# Mutating an antibody Fv against a DUF3791 domain-containing protein

The target is a DUF3791 domain-containing protein from Bacillota: MSEKEEILFMQTRLIRLAAEEWKLSMDKVLSLFKQAKVLDYIEKAYGIFHCEGDEAVLQDVEEYIDSKGLKIHA

The starting Fv, with heavy and light chains each numbered sequentially: VH: EVQLVESGGGLVQPGGSLRLSCAASGFDFEYFKIHWVRQAPGKGLEWVASIRAVGDVISYADSVKGRFTISADTSKNTAYLQMNSLRAEDTAVYYCARLITYISEAARGLGDIFGGYWGQGTLVTVSS VL: DIQMTQSPSSLSASVGDRVTITCRASQSIKDFFAWYQQKPGKAPKLLIYSASYLQSGVPSRFSGSRSGTDFTLTISSLQPEDFATYYCQQKRGSPVTFGQGTKVEIK

Co-folded model of the target and the binder:
Amino acid sequence: MSEKEEILFMQTRLIRLAAEEWKLSMDKVLSLFKQAKVLDYIEKAYGIFHCEGDEAVLQDVEEYIDSKGLKIHA
Amino acid sequence: EVQLVESGGGLVQPGGSLRLSCAASGFDFEYFKIHWVRQAPGKGLEWVASIRAVGDVISYADSVKGRFTISADTSKNTAYLQMNSLRAEDTAVYYCARLITYISEAARGLGDIFGGYWGQGTLVTVSS
Amino acid sequence: DIQMTQSPSSLSASVGDRVTITCRASQSIKDFFAWYQQKPGKAPKLLIYSASYLQSGVPSRFSGSRSGTDFTLTISSLQPEDFATYYCQQKRGSPVTFGQGTKVEIK
Repeated sequence: MSEKEEILFMQTRLIRLAAEEWKLSMDKVLSLFKQAKVLDYIEKAYGIFHCEGDEAVLQDVEEYIDSKGLKIHA
Repeated sequence: EVQLVESGGGLVQPGGSLRLSCAASGFDFEYFKIHWVRQAPGKGLEWVASIRAVGDVISYADSVKGRFTISADTSKNTAYLQMNSLRAEDTAVYYCARLITYISEAARGLGDIFGGYWGQGTLVTVSS
Repeated sequence: DIQMTQSPSSLSASVGDRVTITCRASQSIKDFFAWYQQKPGKAPKLLIYSASYLQSGVPSRFSGSRSGTDFTLTISSLQPEDFATYYCQQKRGSPVTFGQGTKVEIK
């Protein structure tokens, strides 16, 4: 499996996990991810994220979203 | 070998400024969060700030927001903490650290690569 | 913010004793938790990560466990080099927070 495919799978898993953990609709999660450019961040940080568990990656994404001035639960 | 070396501590008057440096080696600096953690004399550990160069992810403790600025120069593998408007309560040993990341079960054998590492600390004294 | 309440603040023990230190999180932090040892004049040293996993090079007499939001560090048979201050730490999110510390002293 190529790194490109692995990144896509992680991005997809994180969208699903975020909806579950944040108790948000898929539409709300996708809106937040678009505003903060979360998928680009996951790609750029894949060098460390591929060794982390998905919950730890989601934690890092939460911090990243906050650092961009966005609130997950507005 | 992972190393973190702090410098820039010293004696400064209240209201003054200092810039701390954390020179890092032995790892891909841009991918890891670099943290500043301080310890006042005889007291416990207090997290101050963190930066991940990838994504420019920056966070501060409420006690330092607006006064301290964390930054990184990936070409020098160095993180900085610019401390302005210093107060007596900022007196502490300042550590830079790469705190442990939570690794997947599949990557557990790589613990030394992702382990937590701390510098020796640099003392900042804010006193008249 | 997530508060970490560590107890006891200090304890006195003899070589060979079983020592238990606890830390309680103010909300769920899952396993985003670590234990550190610090000796005077030195930086903290990681002992346990992910609540229960022993860092490389740390003696097997150290162990960690979690029950809900309660975390325990156990030293099964205290050795002379274990007299130090121990800190718990959560890294569920920002800010990172530490417990107040537990000083383990010779009896």

Nothing here has been measured; every structure and outcome is a computed prediction.

## Heavy D56S

Heavy D56S against the starting Fv, our first template, is a tie in predicted binding. Aspartate or serine, this CDR-H2 residue only grazes target S67 and K68, so its charge seems to count for little. The template keeps the aspartate.

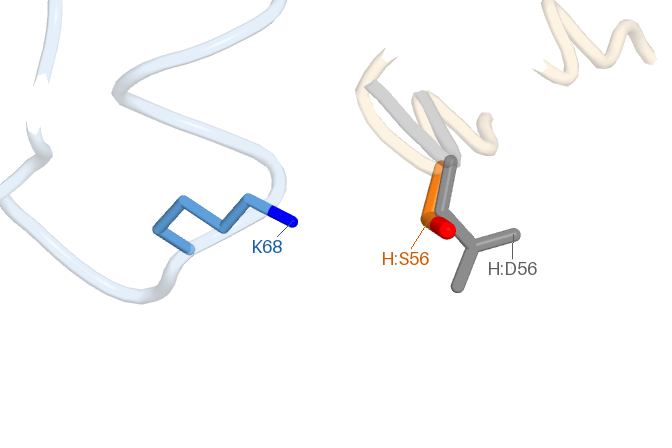
Heavy D56S beside target K68, with the old side chain gray, the new one orange and the target blue. Throughout, dashed lines are the polar contacts of just the one model drawn; the text goes by what most predictions agree on, which may be fewer bonds.

## Heavy K33N and R52F

The heavy K33N/R52F mutant is predicted to bind far less strongly, and is dropped. In the template, heavy K33 forms salt bridges with target D60 and E63, while heavy R52 pairs with D60 and both packs against and hydrogen-bonds to target Y41. The mutant cannot be placed reliably on the target. Removing both positive partners of this acidic patch is a plausible cause, but the mutations cannot be judged separately.

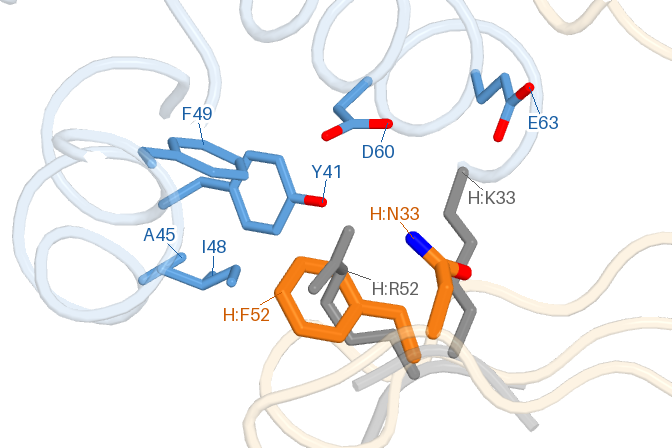
Heavy K33N and R52F with target Y41, A45, I48, F49, D60 and E63.

## Heavy Y102K

The heavy Y102K mutant is expected to bind the target about equally well, and the template stands. The CDR-H3 tyrosine brushes target E52 and A56; the lysine just reaches target E55 and makes no salt bridge despite its acidic surroundings.

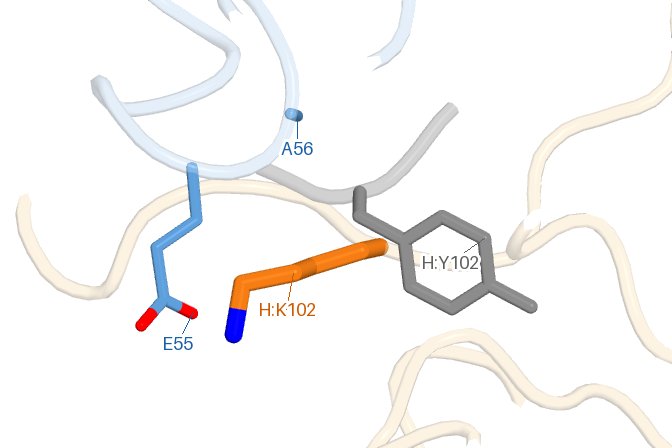
Heavy Y102K near target E55 and A56.

## Heavy K33Q and V54I

With heavy K33Q and V54I, predicted recognition of the target improves, and both enter the template. Glutamine trades the salt bridges to target D60 and E63 for a hydrogen bond to E63, so a charge here is not essential. Isoleucine keeps valine's contacts with target K44 and A45 and also reaches Y41. Fuller hydrophobic packing may supply the gain, though neither mutation is tested alone.

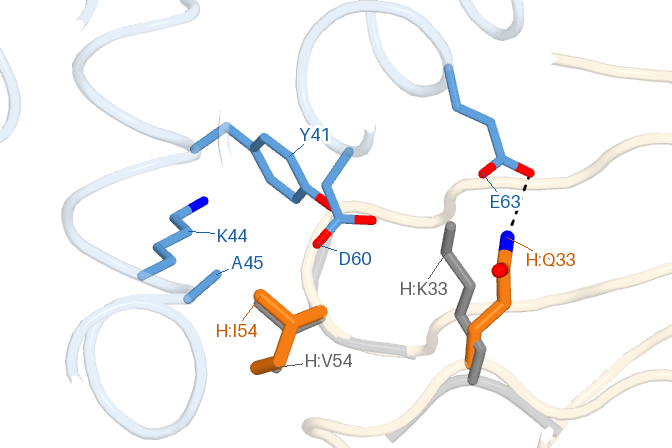
Heavy K33Q and V54I with target Y41, K44, A45, D60 and E63.

## Light P95T

Light P95T against the template gives the mutant the predicted advantage, and it is carried forward. Neither proline nor threonine holds a contact with the target, but neighbouring light S94 gains a hydrogen bond to target D66. Replacing the rigid proline may let CDR-L3 settle where that serine can reach.

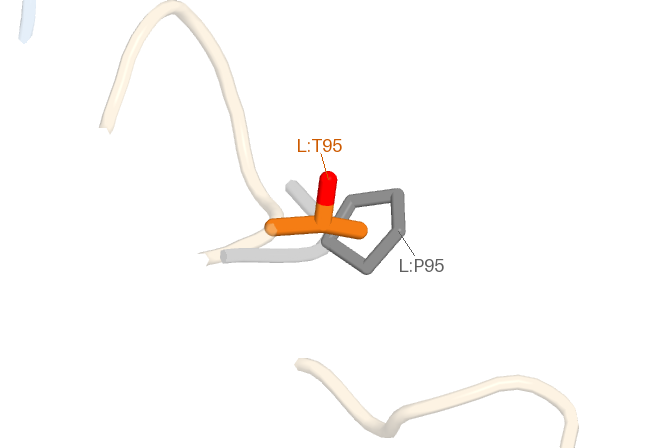
Light P95T, with no target residue close enough to draw.

## Heavy G55Y and S59G

The heavy G55Y/S59G mutant is predicted to bind less strongly, so neither mutation stays. Tyrosine lies against target D40, Y41, K44 and Y64, but the backbone hydrogen bond from heavy G55 to target K68 is gone. Heavy S59G also removes a glancing contact with target E63. The added packing apparently fails to repay the lost bond, a looser backbone at the new glycine, or both.

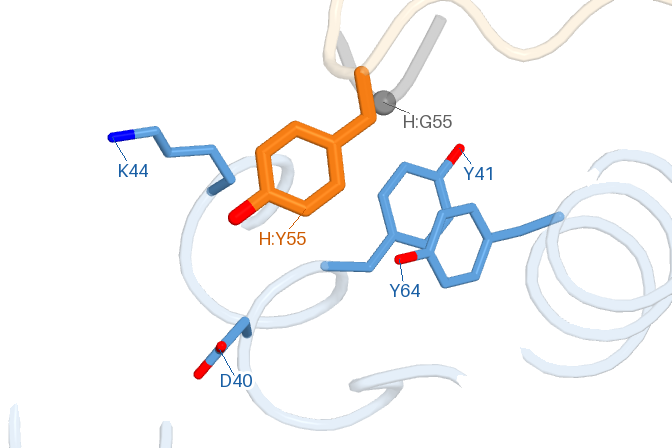
Heavy G55Y with target D40, Y41, K44 and Y64.

## Heavy L110R

The heavy L110R mutant is expected to bind the target better, and becomes the template. Leucine scarcely reaches target C51, whereas arginine packs against it. No salt bridge appears, so the longer side chain's reach is the simplest reading, perhaps helped by general attraction to an acidic surface.

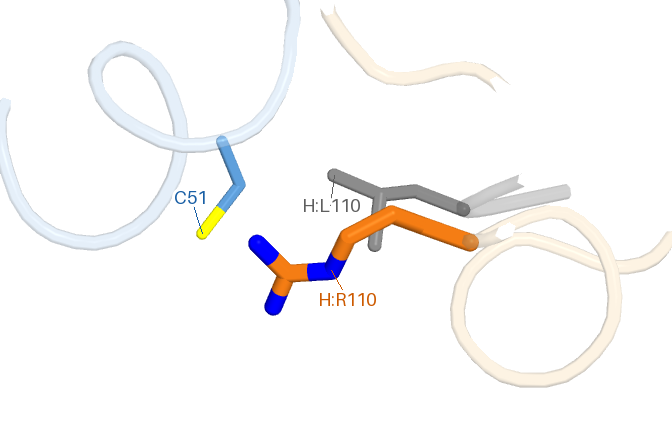
Heavy L110R beside target C51.

## Heavy V57L and light G93S

With heavy V57L and light G93S, predicted recognition is far poorer, and the pair is discarded. Valine sits against target Y41, E63 and Y64; leucine keeps only E63. Heavy R52 also stops packing against Y41, and heavy Y31 leaves target A45.

Light residues 91 and 93 lose their backbone hydrogen bonds to target Q59, although light R92 gains one and heavy S104 bonds to the backbone of target G53. Leucine may fit poorly where the compact, β-branched valine sits, but either mutation could drive this rearrangement.

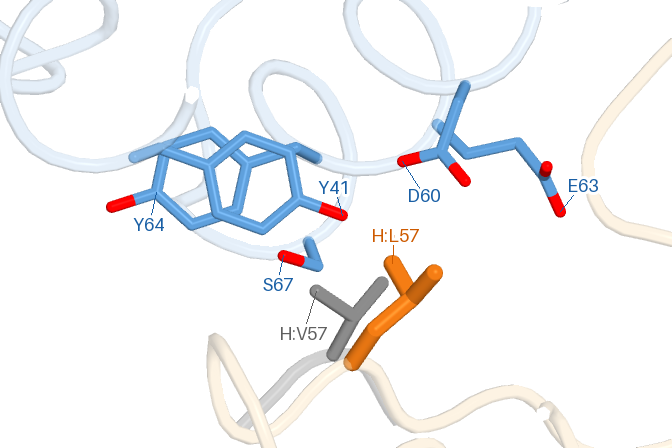
Heavy V57L among target Y41, D60, E63, Y64 and S67.

## Heavy D56G and light K91R

Comparing heavy D56G plus light K91R with the template, the predicted advantage stays with the template. Arginine retains lysine's backbone hydrogen bond to target Q59 and salt bridge to E63, and adds a bridge to D60. Heavy residue 56 still skims target S67 and K68. These contacts do not explain the loss.

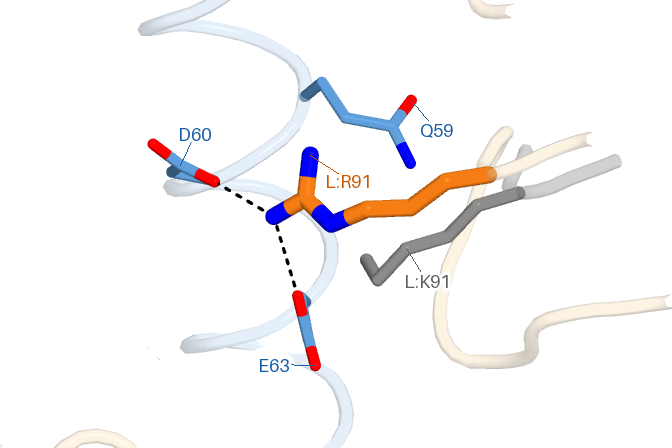
Light K91R with target Q59, D60 and E63.

## Heavy I54F

The heavy I54F mutant is predicted to bind far less strongly, so isoleucine stays. Phenylalanine meets the same target residues, Y41, K44 and A45, but its neighbours suffer: heavy Y31 leaves target G47, heavy R52 no longer packs against Y41, and heavy G55 loses its bond to target K68. A site that accepts valine and isoleucine seems too tight for the ring.

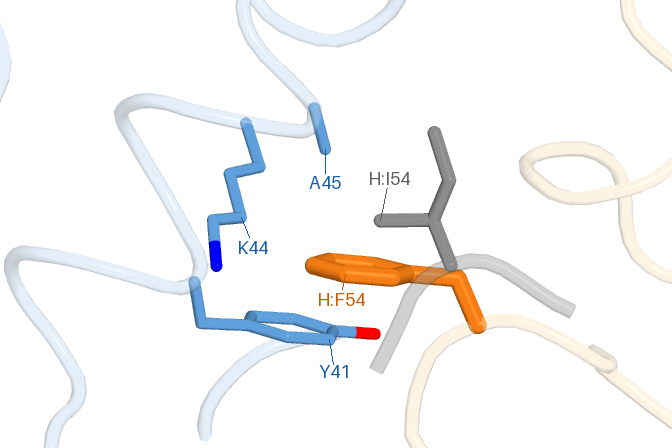
Heavy I54F against target Y41, K44 and A45.

## Heavy F32L and F114V

The heavy F32L/F114V mutant is expected to bind the target worse, and is set aside. Leucine preserves the contact with target I48, but valine falls short of target I48 and C51, both of which heavy F114 covers. Heavy I113 picks up C51 and light R92 packs against target Q59, while light K91 loses its bond to Q59. The contacts point toward the missing bulk at heavy 114, without isolating it.

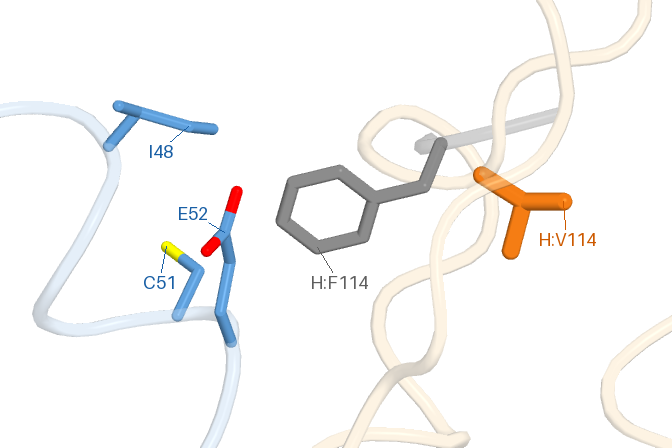
Heavy F114V with target I48, C51 and E52.

## Heavy Y31E and light G93R

With heavy Y31E and light G93R, predicted recognition roughly equals that of the template, which is retained. Glutamate keeps tyrosine's contacts with target G47 and I48 but loses A45. Arginine gives up glycine's backbone hydrogen bond to target Q59 and merely grazes it. Both positions look tolerant, unless opposing effects cancel.

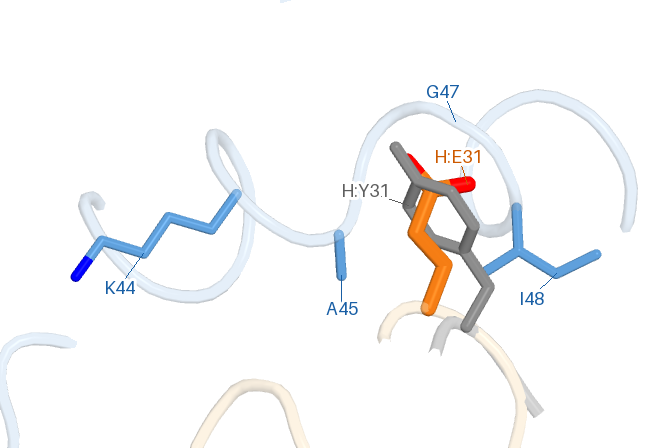
Heavy Y31E near target K44, A45, G47 and I48.

## Heavy F114Y

Heavy F114Y against the template is a predicted tie, and phenylalanine remains. Either ring rests on target I48 and C51, which suggests that the aromatic surface does the work and the hydroxyl adds little.

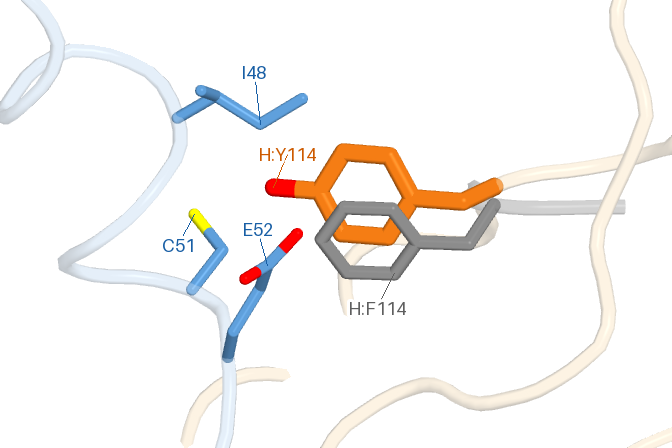
Heavy F114Y with target I48, C51 and E52.

## Light F32R and G93Y

The light F32R/G93Y mutant is predicted to bind more strongly, and becomes the template. Arginine packs against target Q59 as phenylalanine does, and adds a hydrogen bond that a phenyl ring cannot offer. Tyrosine loses glycine's backbone bond to Q59 and only brushes target E63. Elsewhere, heavy I113 gains contact with target C51, while heavy R52 stops packing against target Y41. The new hydrogen bond is an appealing explanation, but the gain belongs to the pair.

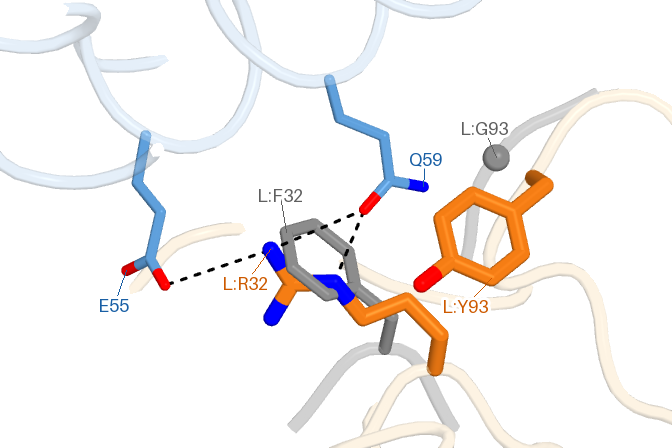
Light F32R and G93Y with target E55 and Q59.

## Heavy A106R and light R32F

The mutant with heavy A106R and light R32F is expected to bind the target worse, and is not kept. The restored phenylalanine still lies against target Q59 but cannot supply the hydrogen bond. Heavy residue 106 hardly meets target G53 in either form. This supports a role for light R32, though a cost from the heavy mutation cannot be excluded.

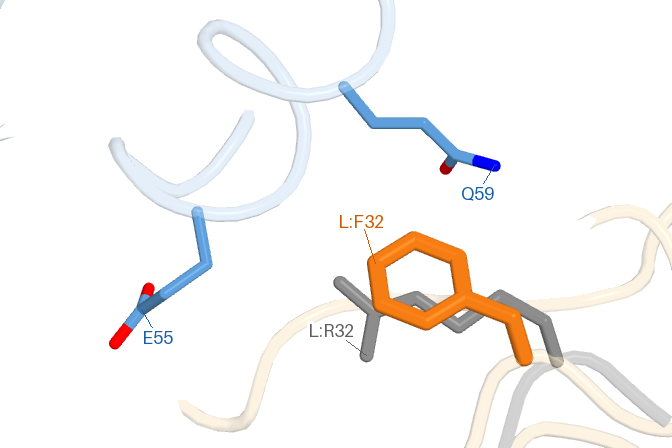
Light R32F beside target E55 and Q59.

## Heavy I54F and light S94Y

With heavy I54F and light S94Y, predicted recognition is far poorer, and the template holds. The Fv docks differently, with phenylalanine touching target Y41 and K44 but missing A45. Tyrosine exchanges serine's hydrogen bond to target D66 for packing and a backbone bond at Q59. Heavy I54F alone already carries a large predicted cost, so this says little about light S94Y.

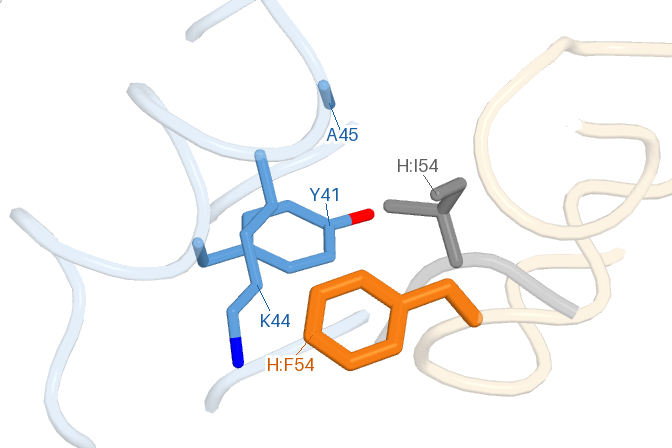
Heavy I54F with target Y41, K44 and A45.

## Light R92F

Light R92F against the template leaves the predicted advantage with the template. Arginine forms a salt bridge with target E62, whereas phenylalanine only skims target Q59. Losing that charge pair, with almost no packing in return, is the likely cost.

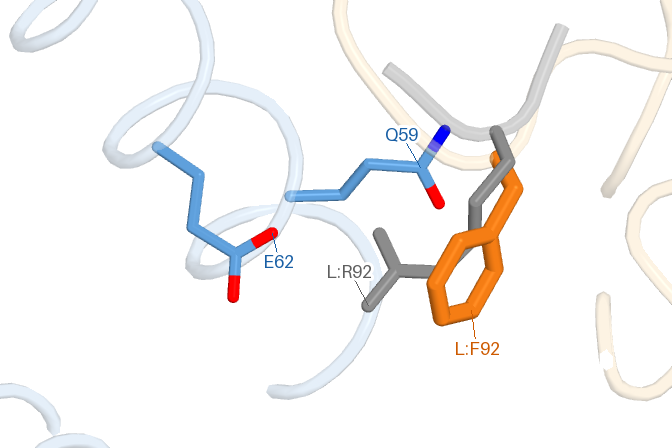
Light R92F near target Q59 and E62.

## Heavy F32H and R52S

The heavy F32H/R52S mutant is predicted to bind far less strongly, and is dropped. Histidine keeps only a trace of phenylalanine's contact with target I48. Serine loses both the hydrogen bond to target Y41 and the salt bridge to D60. The Fv shifts, costing heavy Y31 its packing with target A45, heavy Q33 its bond to target E63, and heavy V57 its packing with Y41. Heavy R52 looks like an anchor, although both mutants that remove it carry a second mutation.

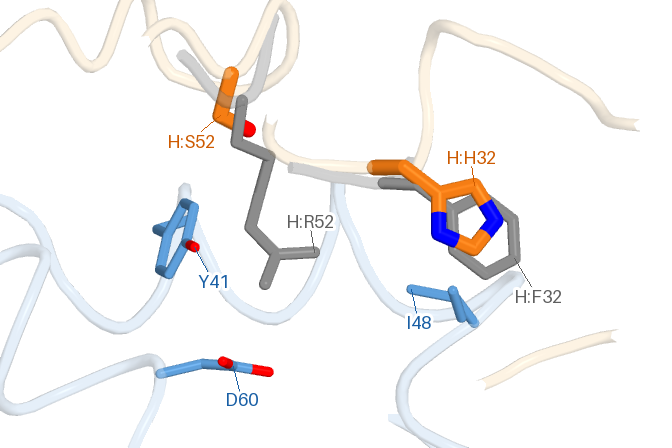
Heavy F32H and R52S with target Y41, I48 and D60.

## The design with heavy K33Q, V54I and L110R and light F32R, G93Y and P95T

The last template is the best design overall, with a confidently modelled interface and far better predicted binding than the starting Fv: VH: EVQLVESGGGLVQPGGSLRLSCAASGFDFEYFQIHWVRQAPGKGLEWVASIRAIGDVISYADSVKGRFTISADTSKNTAYLQMNSLRAEDTAVYYCARLITYISEAARGRGDIFGGYWGQGTLVTVSS VL: DIQMTQSPSSLSASVGDRVTITCRASQSIKDRFAWYQQKPGKAPKLLIYSASYLQSGVPSRFSGSRSGTDFTLTISSLQPEDFATYYCQQKRYSTVTFGQGTKVEIK

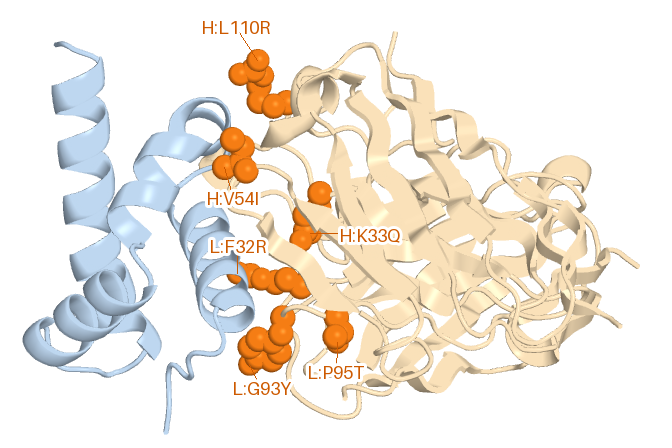
The final complex, with the target pale blue, the Fv pale orange and side chains that differ from the start as orange spheres.

## What this target wants from a binder

The predictions favor closely fitted hydrophobic side chains along the target's helices. That means a β-branched residue at heavy 54 against target Y41, K44 and A45, and valine at heavy 57 against target Y41, E63 and Y64. They also favor keeping heavy F32 on target I48, with phenylalanine or tyrosine at heavy 114 covering I48 and C51. The long arginine at heavy 110 adds packing against C51.

On the polar, acidic surface, they favor well-placed partners: heavy R52 for target Y41 and D60, heavy Q33 and light K91 for target E63, light R32 for target Q59, and light R92 for target E62. Light S94 reaches target D66 once threonine replaces the adjacent proline, and heavy G55 offers its backbone to target K68.

The changes to avoid, by these predictions, are phenylalanine at heavy 54 or light 92 and, on the weaker evidence of paired mutations, replacing heavy R52, enlarging heavy G55 or V57, and shrinking heavy F114. Positive charge alone is no recipe for this acidic target: the added basic residues that are carried forward both pack directly against it when introduced.